# Side-chain substitutions in a minibinder against a Chryseobacterium TerB family protein

The target is a TerB family tellurite resistance protein from Chryseobacterium, or possibly one domain of it.

Target sequence: MGILFSTDTVRSLNKRQKLAMLTVVKTISDNATDSTKRLNQQKILTKYLSTFELNDIAMSNYEQHLIRIDLRSLTPNQRDYFIVMGHELLGSIQDRRLEDYNTLFEAFQSYGNITSSEFSGTIERLRGNSY

Starting 80-residue minibinder: SKEVEKLRKQIKSMSPKKRENYIFILRHIKEDLEDKGYDLSPYNLKGIDLSDGNPSEKDLKTIADFLKEYKEIEAEEANQ

Predicted starting complex, target first:
């Protein structure tokens, strides 16, 4: 995917927002239907841990009951960034298994209140494509 | 047809939330395959709404035809 975000968006996120996003990625990765997809999704998690300058200890200390509050506090640009993370995770599902897609969309809806319609519409907007 | 009726029953058995996700997943699969060079322009999934569980016969046929082509593509890729 050729969508680019400015470093200003990453700088605008607070620590709890970053941890909430990482927790969604970890949840999706932990529920991958095979070890190859789990490994690919763990590579994405590791990339974002590095980008956010966080580590596994910070994630283990995050109070997961705050996840919905922290994700619902995102500004529109931050929400776009989060959806792009999800789109990167969609690309990791190389065998196109429905269960893995459902895990992703259910996590984004449950934690971020992001419908699959909003998800898809956001990606279309950021690509500049109308269909 | 038998395939259309099988798909109708499958879609009807889904929760409203799963039906919404299902159509967007199909659109994503189509987009992913088109990015790889497959011509799936005959299968217009845009505007298909499954939310009430009673899609039109035309929409069901479009989905069924897409799924058939998708399975053929998967079979070809598995032989490579």
């Amino acid at each position: 995917m050729g969508i680019l975000f400015s470093t200003d968006t990453v700088r605008s996120l607070n620590k709890r927002q970053k941890l909430a996003m990482l927790t969604v990625v970890k949840t999706i990765s932990d529920n991958a239907t095979d070890s190859t997809k789990r490994l690919n999704q763990q590579k994405i998690l590791t990339k974002y841990l590095s980008t956010f300058e966080l580590n596994d200890i910070a994630m283990s200390n995050y109070e997961q009951h705050l996840i919905r509050i922290d994700l619902r506090s995102l500004t529109p640009n931050q929400r776009d960034y989060f959806i792009v993370m999800g789109h990167e995770l969609l690309g990791s599902i190389q065998d196109r298994r429905l269960e893995d897609y459902n895990t992703l969309f259910e996590a984004f809806q449950s934690y971020g209140n992001i419908t699959s319609s909003e998800f898809s519409g956001t990606i279309e907007r950021l690509r500049g494509n109308s269909y | 047809s038998k395939e259309v009726e099988k798909l109708r029953k499958q879609i009807k058995s889904m929760s409203p939330k799963k039906r919404e996700n299902y159509i967007f997943i199909l659109r994503h699969i189509k987009e992913d395959l088109e990015d790889k060079g497959y011509d799936l322009s005959p299968y217009n999934l845009k505007g298909i709404d499954l939310s009430d569980g009673n899609p039109s016969e035309k929409d069901l046929k479009t989905i069924a035809d897409f799924l058939k082509e998708y399975k053929e593509i998967e079979a070809e890729e598995a032989n490579q």

The site is largely helical, with exposed hydrophobic residues (L90, L98, Y101, F105) and charged ones (R96, E106, R127). The binder meets it through helix 2, which includes positions 17 to 36, and helix 3, which includes positions 70 to 77.

All structures and binding outcomes here are computed, not measured. Each mutant is built on and compared with the current lead, the best design so far. Residues belong to the binder unless assigned to the target.

## K18R, I25D, E31N

The predicted effect of K18R, I25D and E31N is a large loss of binding. No reliable pose emerges. In the starting design, K18 and E31 form salt bridges with target E106 and R127, while I25 rests on target L98, Y101 and F105. Burying aspartate against that hydrophobic surface is a likely cost.

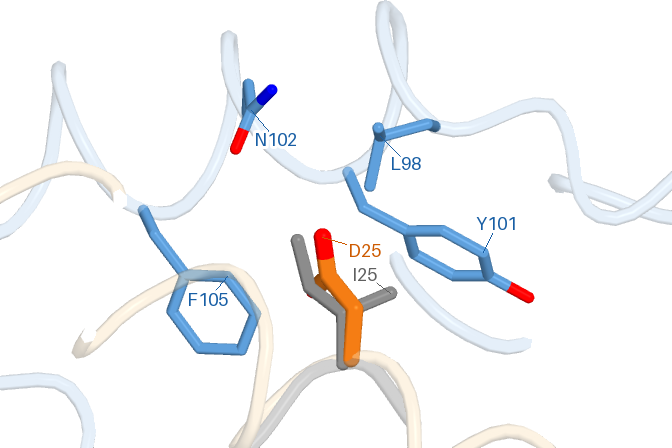
I25D laid onto the earlier design's pose near target L98, Y101 and F105, with the old side chain gray, the new one orange and target residues blue. Dashes in these pictures mark polar contacts in a single prediction; the text goes by what most predictions agree on, which may be fewer bonds.

## K17L, I29E

The K17L/I29E mutant is expected to bind far less tightly than the current lead. K17 originally touches target Q109, and I29 lies against target R96 and Y101. Glutamate could in principle pair with the arginine but may suit the aromatic ring poorly; the pose is too uncertain to tell.

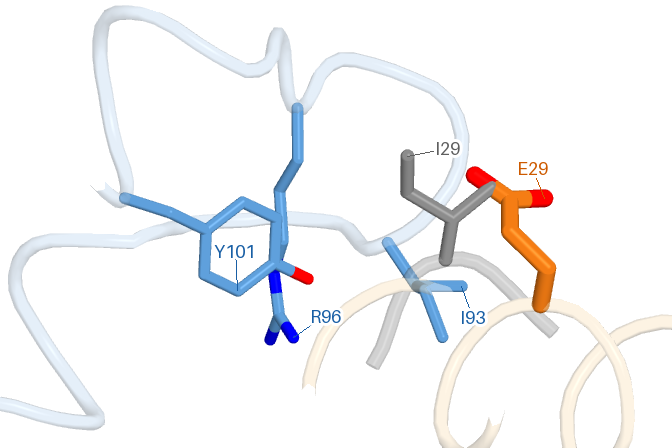
I29E with target I93, R96 and Y101.

## E31I, L33F

E31I with L33F gives essentially no change in predicted binding. I31 replaces the salt bridge to target R127 with nonpolar contact, and F33 meets target R96 as leucine did. New interactions, R27 with target E124 and H28 with target H87, may compensate for the lost charge pair.

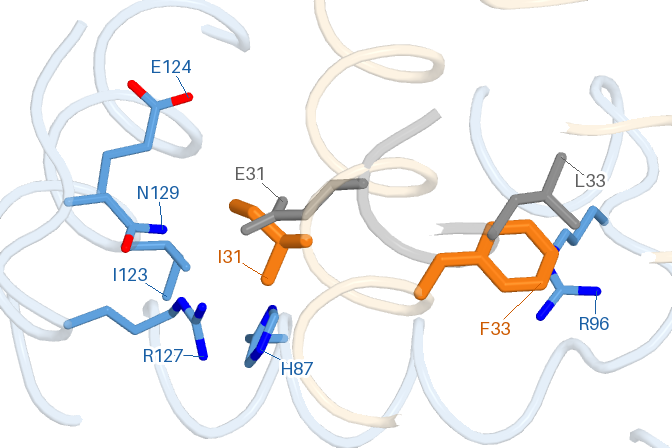
E31I and L33F with target H87, R96, E124 and R127.

## I25V, E74Q

Grafting I25V and E74Q onto the current lead leaves its modelled grip about the same. The smaller valine keeps target Y101 and F105 but loses L98. Q74 hydrogen-bonds to the backbone of target D95, a residue that E74 only grazes. A loss and a gain may be cancelling.

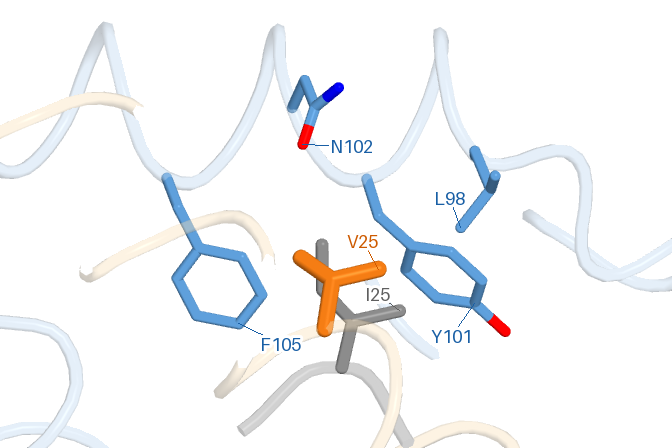
I25V with target L98, Y101, N102 and F105.

## Y70F, E74Q

With the current lead as the baseline, Y70F and E74Q greatly raise predicted affinity, and both are carried forward. F70 keeps the contact with target R96 while shedding a hydroxyl that may be costly to bury. Q74 again bonds to the target D95 backbone and removes a negative charge near that aspartate. Since E74Q brought no net gain alongside I25V, Y70F may matter more, but neither is tested alone.

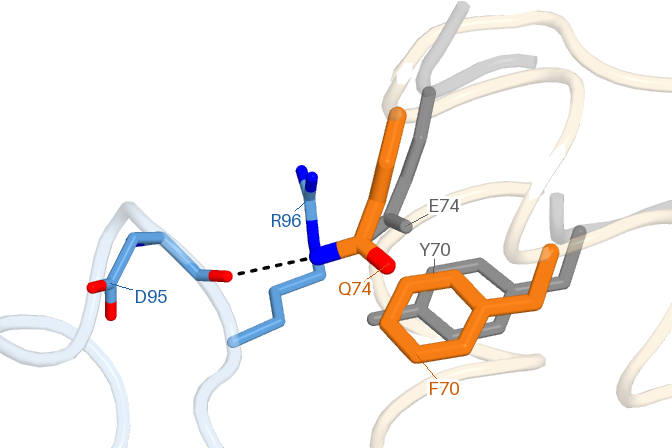
Y70F and E74Q with target D95 and R96.

## I25L, H28F

For I25L with H28F, computed affinity goes up, and this mutant becomes the current lead. L25 keeps the contacts that isoleucine has by now, target Y101, N102 and F105. H28 touches target L90 and Y101, whereas F28 also reaches H87 and G91. Neighbouring F24 gains target L90, F105 and F119, suggesting that the two rings together cover the hydrophobic surface more fully.

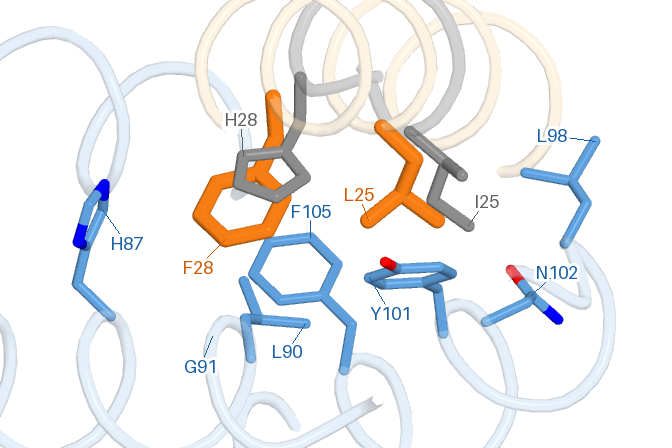
I25L and H28F with target H87, L90, G91, Y101 and F105.

## L25F, F70Y

L25F and F70Y sharply reduce predicted target engagement. F25 adds target L98 to the leucine's contacts, and Y70 trades packing on target R96 for a hydrogen bond to its backbone. The K18 salt bridge to target E106 disappears. Crowding at position 25 or the restored hydroxyl could outweigh the new contacts.

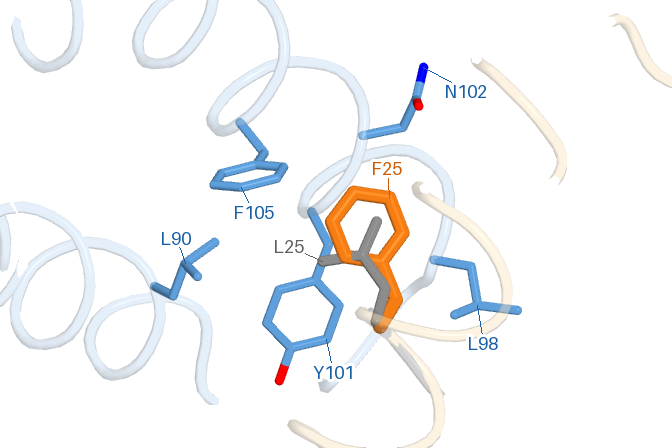
L25F with target L98, Y101, N102 and F105.

## N21Q, F28M, Q74Y

The N21Q/F28M/Q74Y mutant should bind much more weakly, and it has no dependable pose. The substitutions disturb N21, which touches target F105 and hydrogen-bonds to Q109; F28, on the surface around target L90; and Q74, here bonded to the target R96 backbone. Any of them could be responsible.

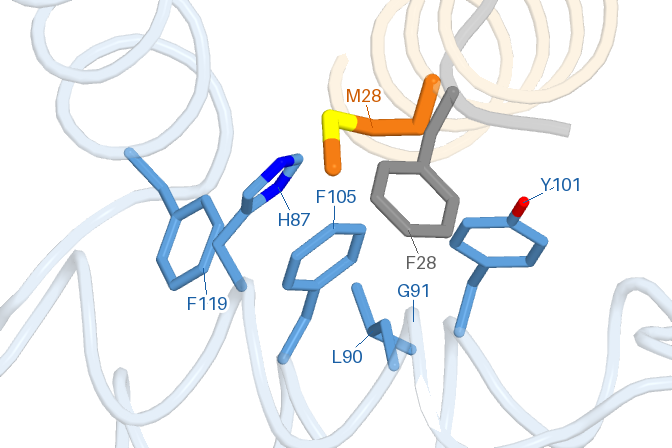
F28M with target H87, L90, G91 and Y101.

## N21Q, F24Y

N21Q with F24Y yields a far worse predicted binder whose placement is unresolved. F24 normally nestles among target L90, F105, S116, F119 and S120, where an added hydroxyl may not fit. Glutamine may also be too long to reproduce the N21 hydrogen bond to target Q109.

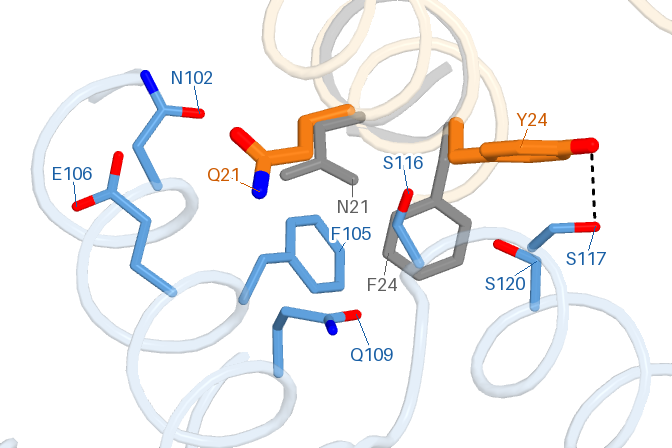
N21Q and F24Y with target F105, Q109, S116 and S120.

## N21Y, I29L, L33E

Introducing N21Y, I29L and L33E greatly loosens the modelled grip. No credible complex shows what replaces the contacts of N21 with target F105 and Q109, I29 with target Y101, or L33 with target R96. Every enlargement of N21 accompanies a large loss, hinting at limited room, although other substitutions are always present.

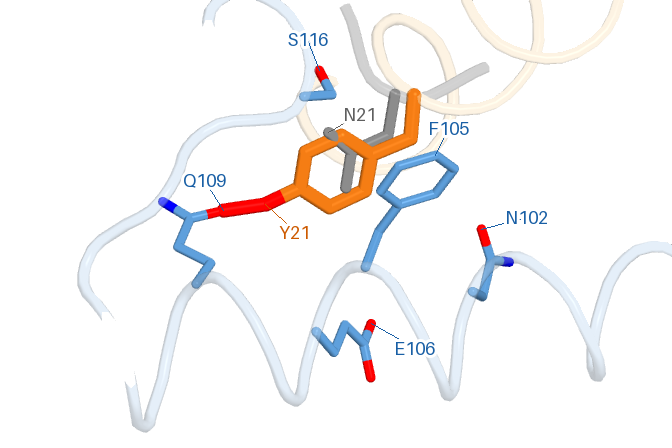
N21Y with target F105, Q109 and S116.

## F28I, F70Y

Relative to the current lead, F28I and F70Y lower predicted affinity steeply. I28 keeps only target Y101, giving up H87, L90 and G91. Y70 still lies against target R96 and adds hydrogen bonds to the backbone of target R96 and L98. As in the other F70Y mutant, such bonding does not rescue the design.

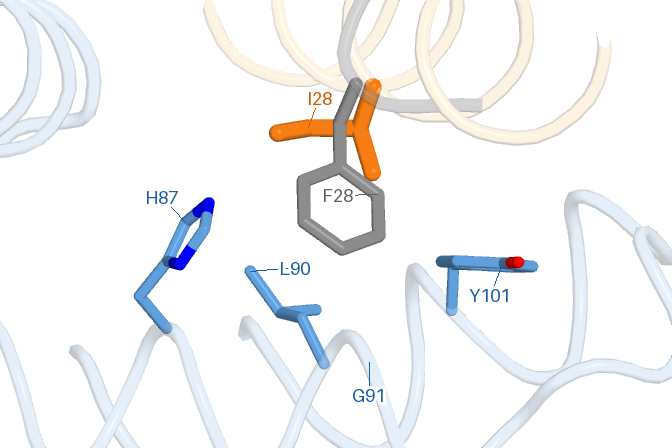
F28I with target H87, L90, G91 and Y101.

## F24H, E31N

With F24H and E31N, computed affinity falls a long way. H24 hydrogen-bonds to target S120 but leaves the hydrophobic target residues L90, F105 and F119. N31 touches target R127 without a salt bridge, and K18 loses its own to target E106. Because the E31I mutant tolerates losing the bridge at position 31, the polar ring at 24 is the likelier cause.

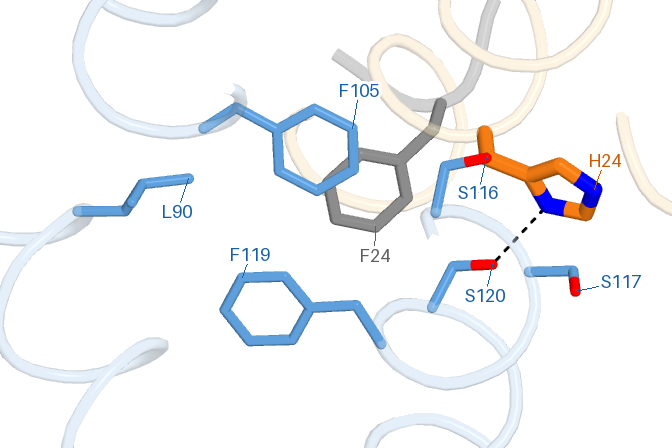
F24H with target L90, F105, F119 and S120.

## I29M, D32V

The modelled effect of I29M and D32V is much weaker engagement. M29 keeps target Y101 and adds L98, but V32 only brushes target Y101 and cannot replace the aspartate's salt bridge to R96. That charge pair probably matters more than the added hydrophobic contact.

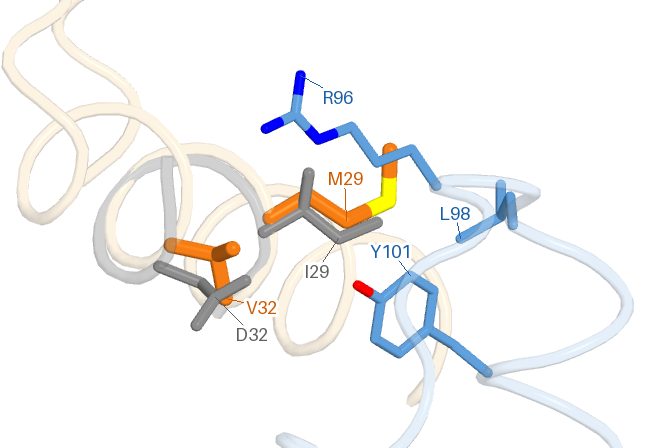
I29M and D32V with target R96, L98 and Y101.

## I29W, L33N

The I29W/L33N mutant is predicted to bind less tightly than the current lead. W29 spreads from target Y101 onto R96, R97 and L98, and N33 hydrogen-bonds to target R96 in place of the leucine's packing. However, D32 loses its salt bridge to target R96 and F28 loses target G91, so the bulky indole may be displacing useful neighbours.

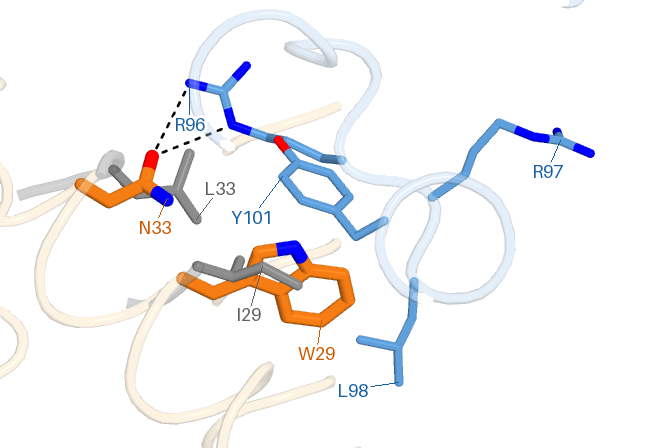
I29W and L33N with target R96, R97, L98 and Y101.

## L33F, F70M

L33F with F70M makes little difference to predicted binding. F33 again preserves the contact with target R96, while M70 scarcely reaches that arginine. L25 gains target L90 and I29 gains target L98. Position 70 may therefore depend more on being nonpolar than on having a ring.

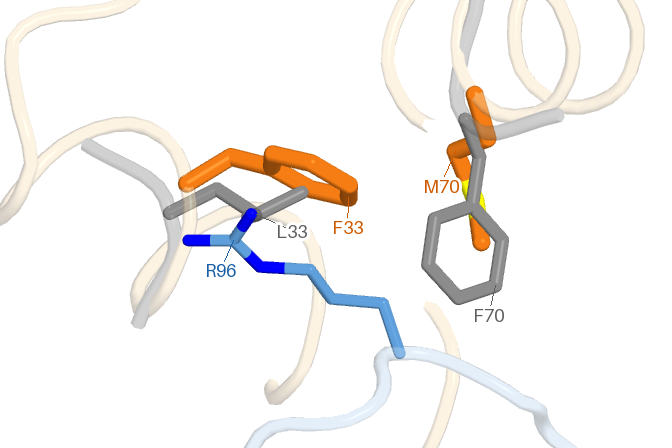
L33F and F70M with target R96.

## K18H, K36Y

Adding K18H and K36Y loosens the computed hold on the target. Neither new side chain makes a lasting contact. K18H removes the salt bridge to target E106, and K36Y removes both packing and a like-charge approach to target R96. Any relief of repulsion apparently fails to offset the lost interactions.

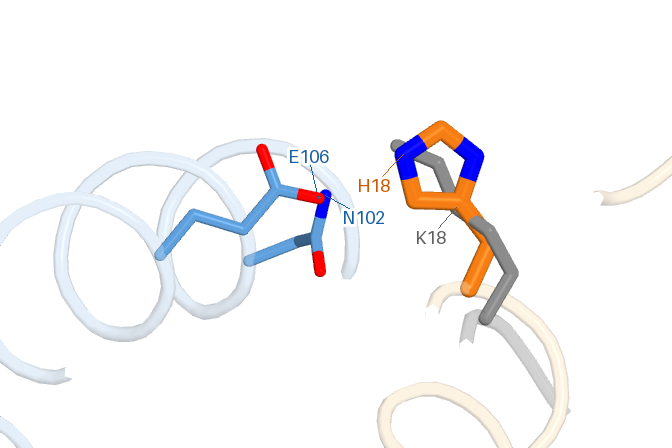
K18H with target N102 and E106.

## L25I, E31H, K71E

Against the current lead, L25I, E31H and K71E raise predicted affinity, and all are retained. I25 keeps target Y101 and N102 but loses F105. H31 exchanges the target R127 salt bridge for a hydrogen bond to the target S130 backbone and contact with Y131. F24 and R27 also reach target Y131, while D35 takes over target R127. This wider interface plausibly explains the gain. Position 71 has no stable target contact before or after, so contacts cannot explain any contribution from it.

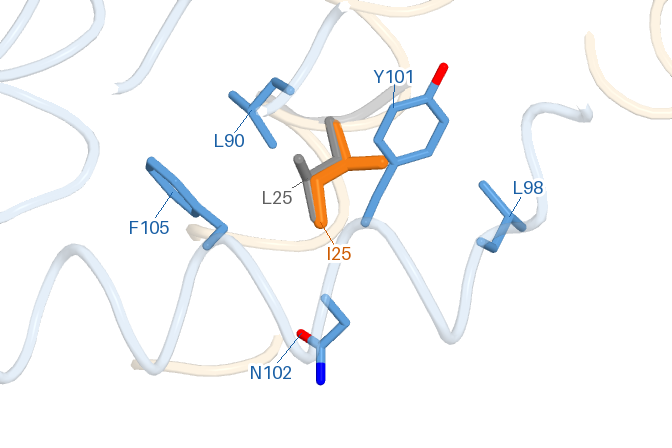
L25I with target Y101, N102 and F105.

## What the target wants from a binder

The best design overall is the L25I/E31H/K71E mutant, which differs from the start by H28F, E31H, Y70F, K71E and E74Q. It is predicted to bind far better than the start, with a confidently modelled interface.

Final sequence: SKEVEKLRKQIKSMSPKKRENYIFILRFIKHDLEDKGYDLSPYNLKGIDLSDGNPSEKDLKTIADFLKEFEEIQAEEANQ

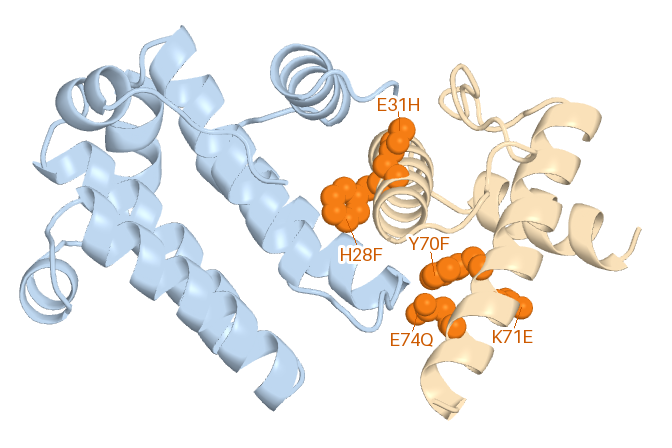
The final complex, with the target pale blue, the binder pale orange and side chains that differ from the start as orange spheres.

Substitutions are always tested in combination, so individual preferences are inferences. The predictions favor a hydrophobic centre on helix 2: phenylalanines at 24 and 28 over target L90 and its neighbours, a medium aliphatic residue at 25 and isoleucine at 29 against target Y101.

Around target R96, they favor aspartate at 32, leucine or phenylalanine at 33, phenylalanine or methionine at 70, and glutamine at 74 for the adjacent backbone, with E77 supplying another salt bridge. At the edges, they favor K18 for target E106, the compact N21 for target Q109, and H31 for target S130 and Y131, with D35 pairing with target R127.

The predictions argue against polar or charged replacements in the hydrophobic centre, larger residues at 21, bulky rings at 25 or 29, tyrosine at 70, and loss of the K18 or D32 salt bridges. Extra contacts and hydrogen bonds often accompany weaker predicted binding when established interactions are lost with them.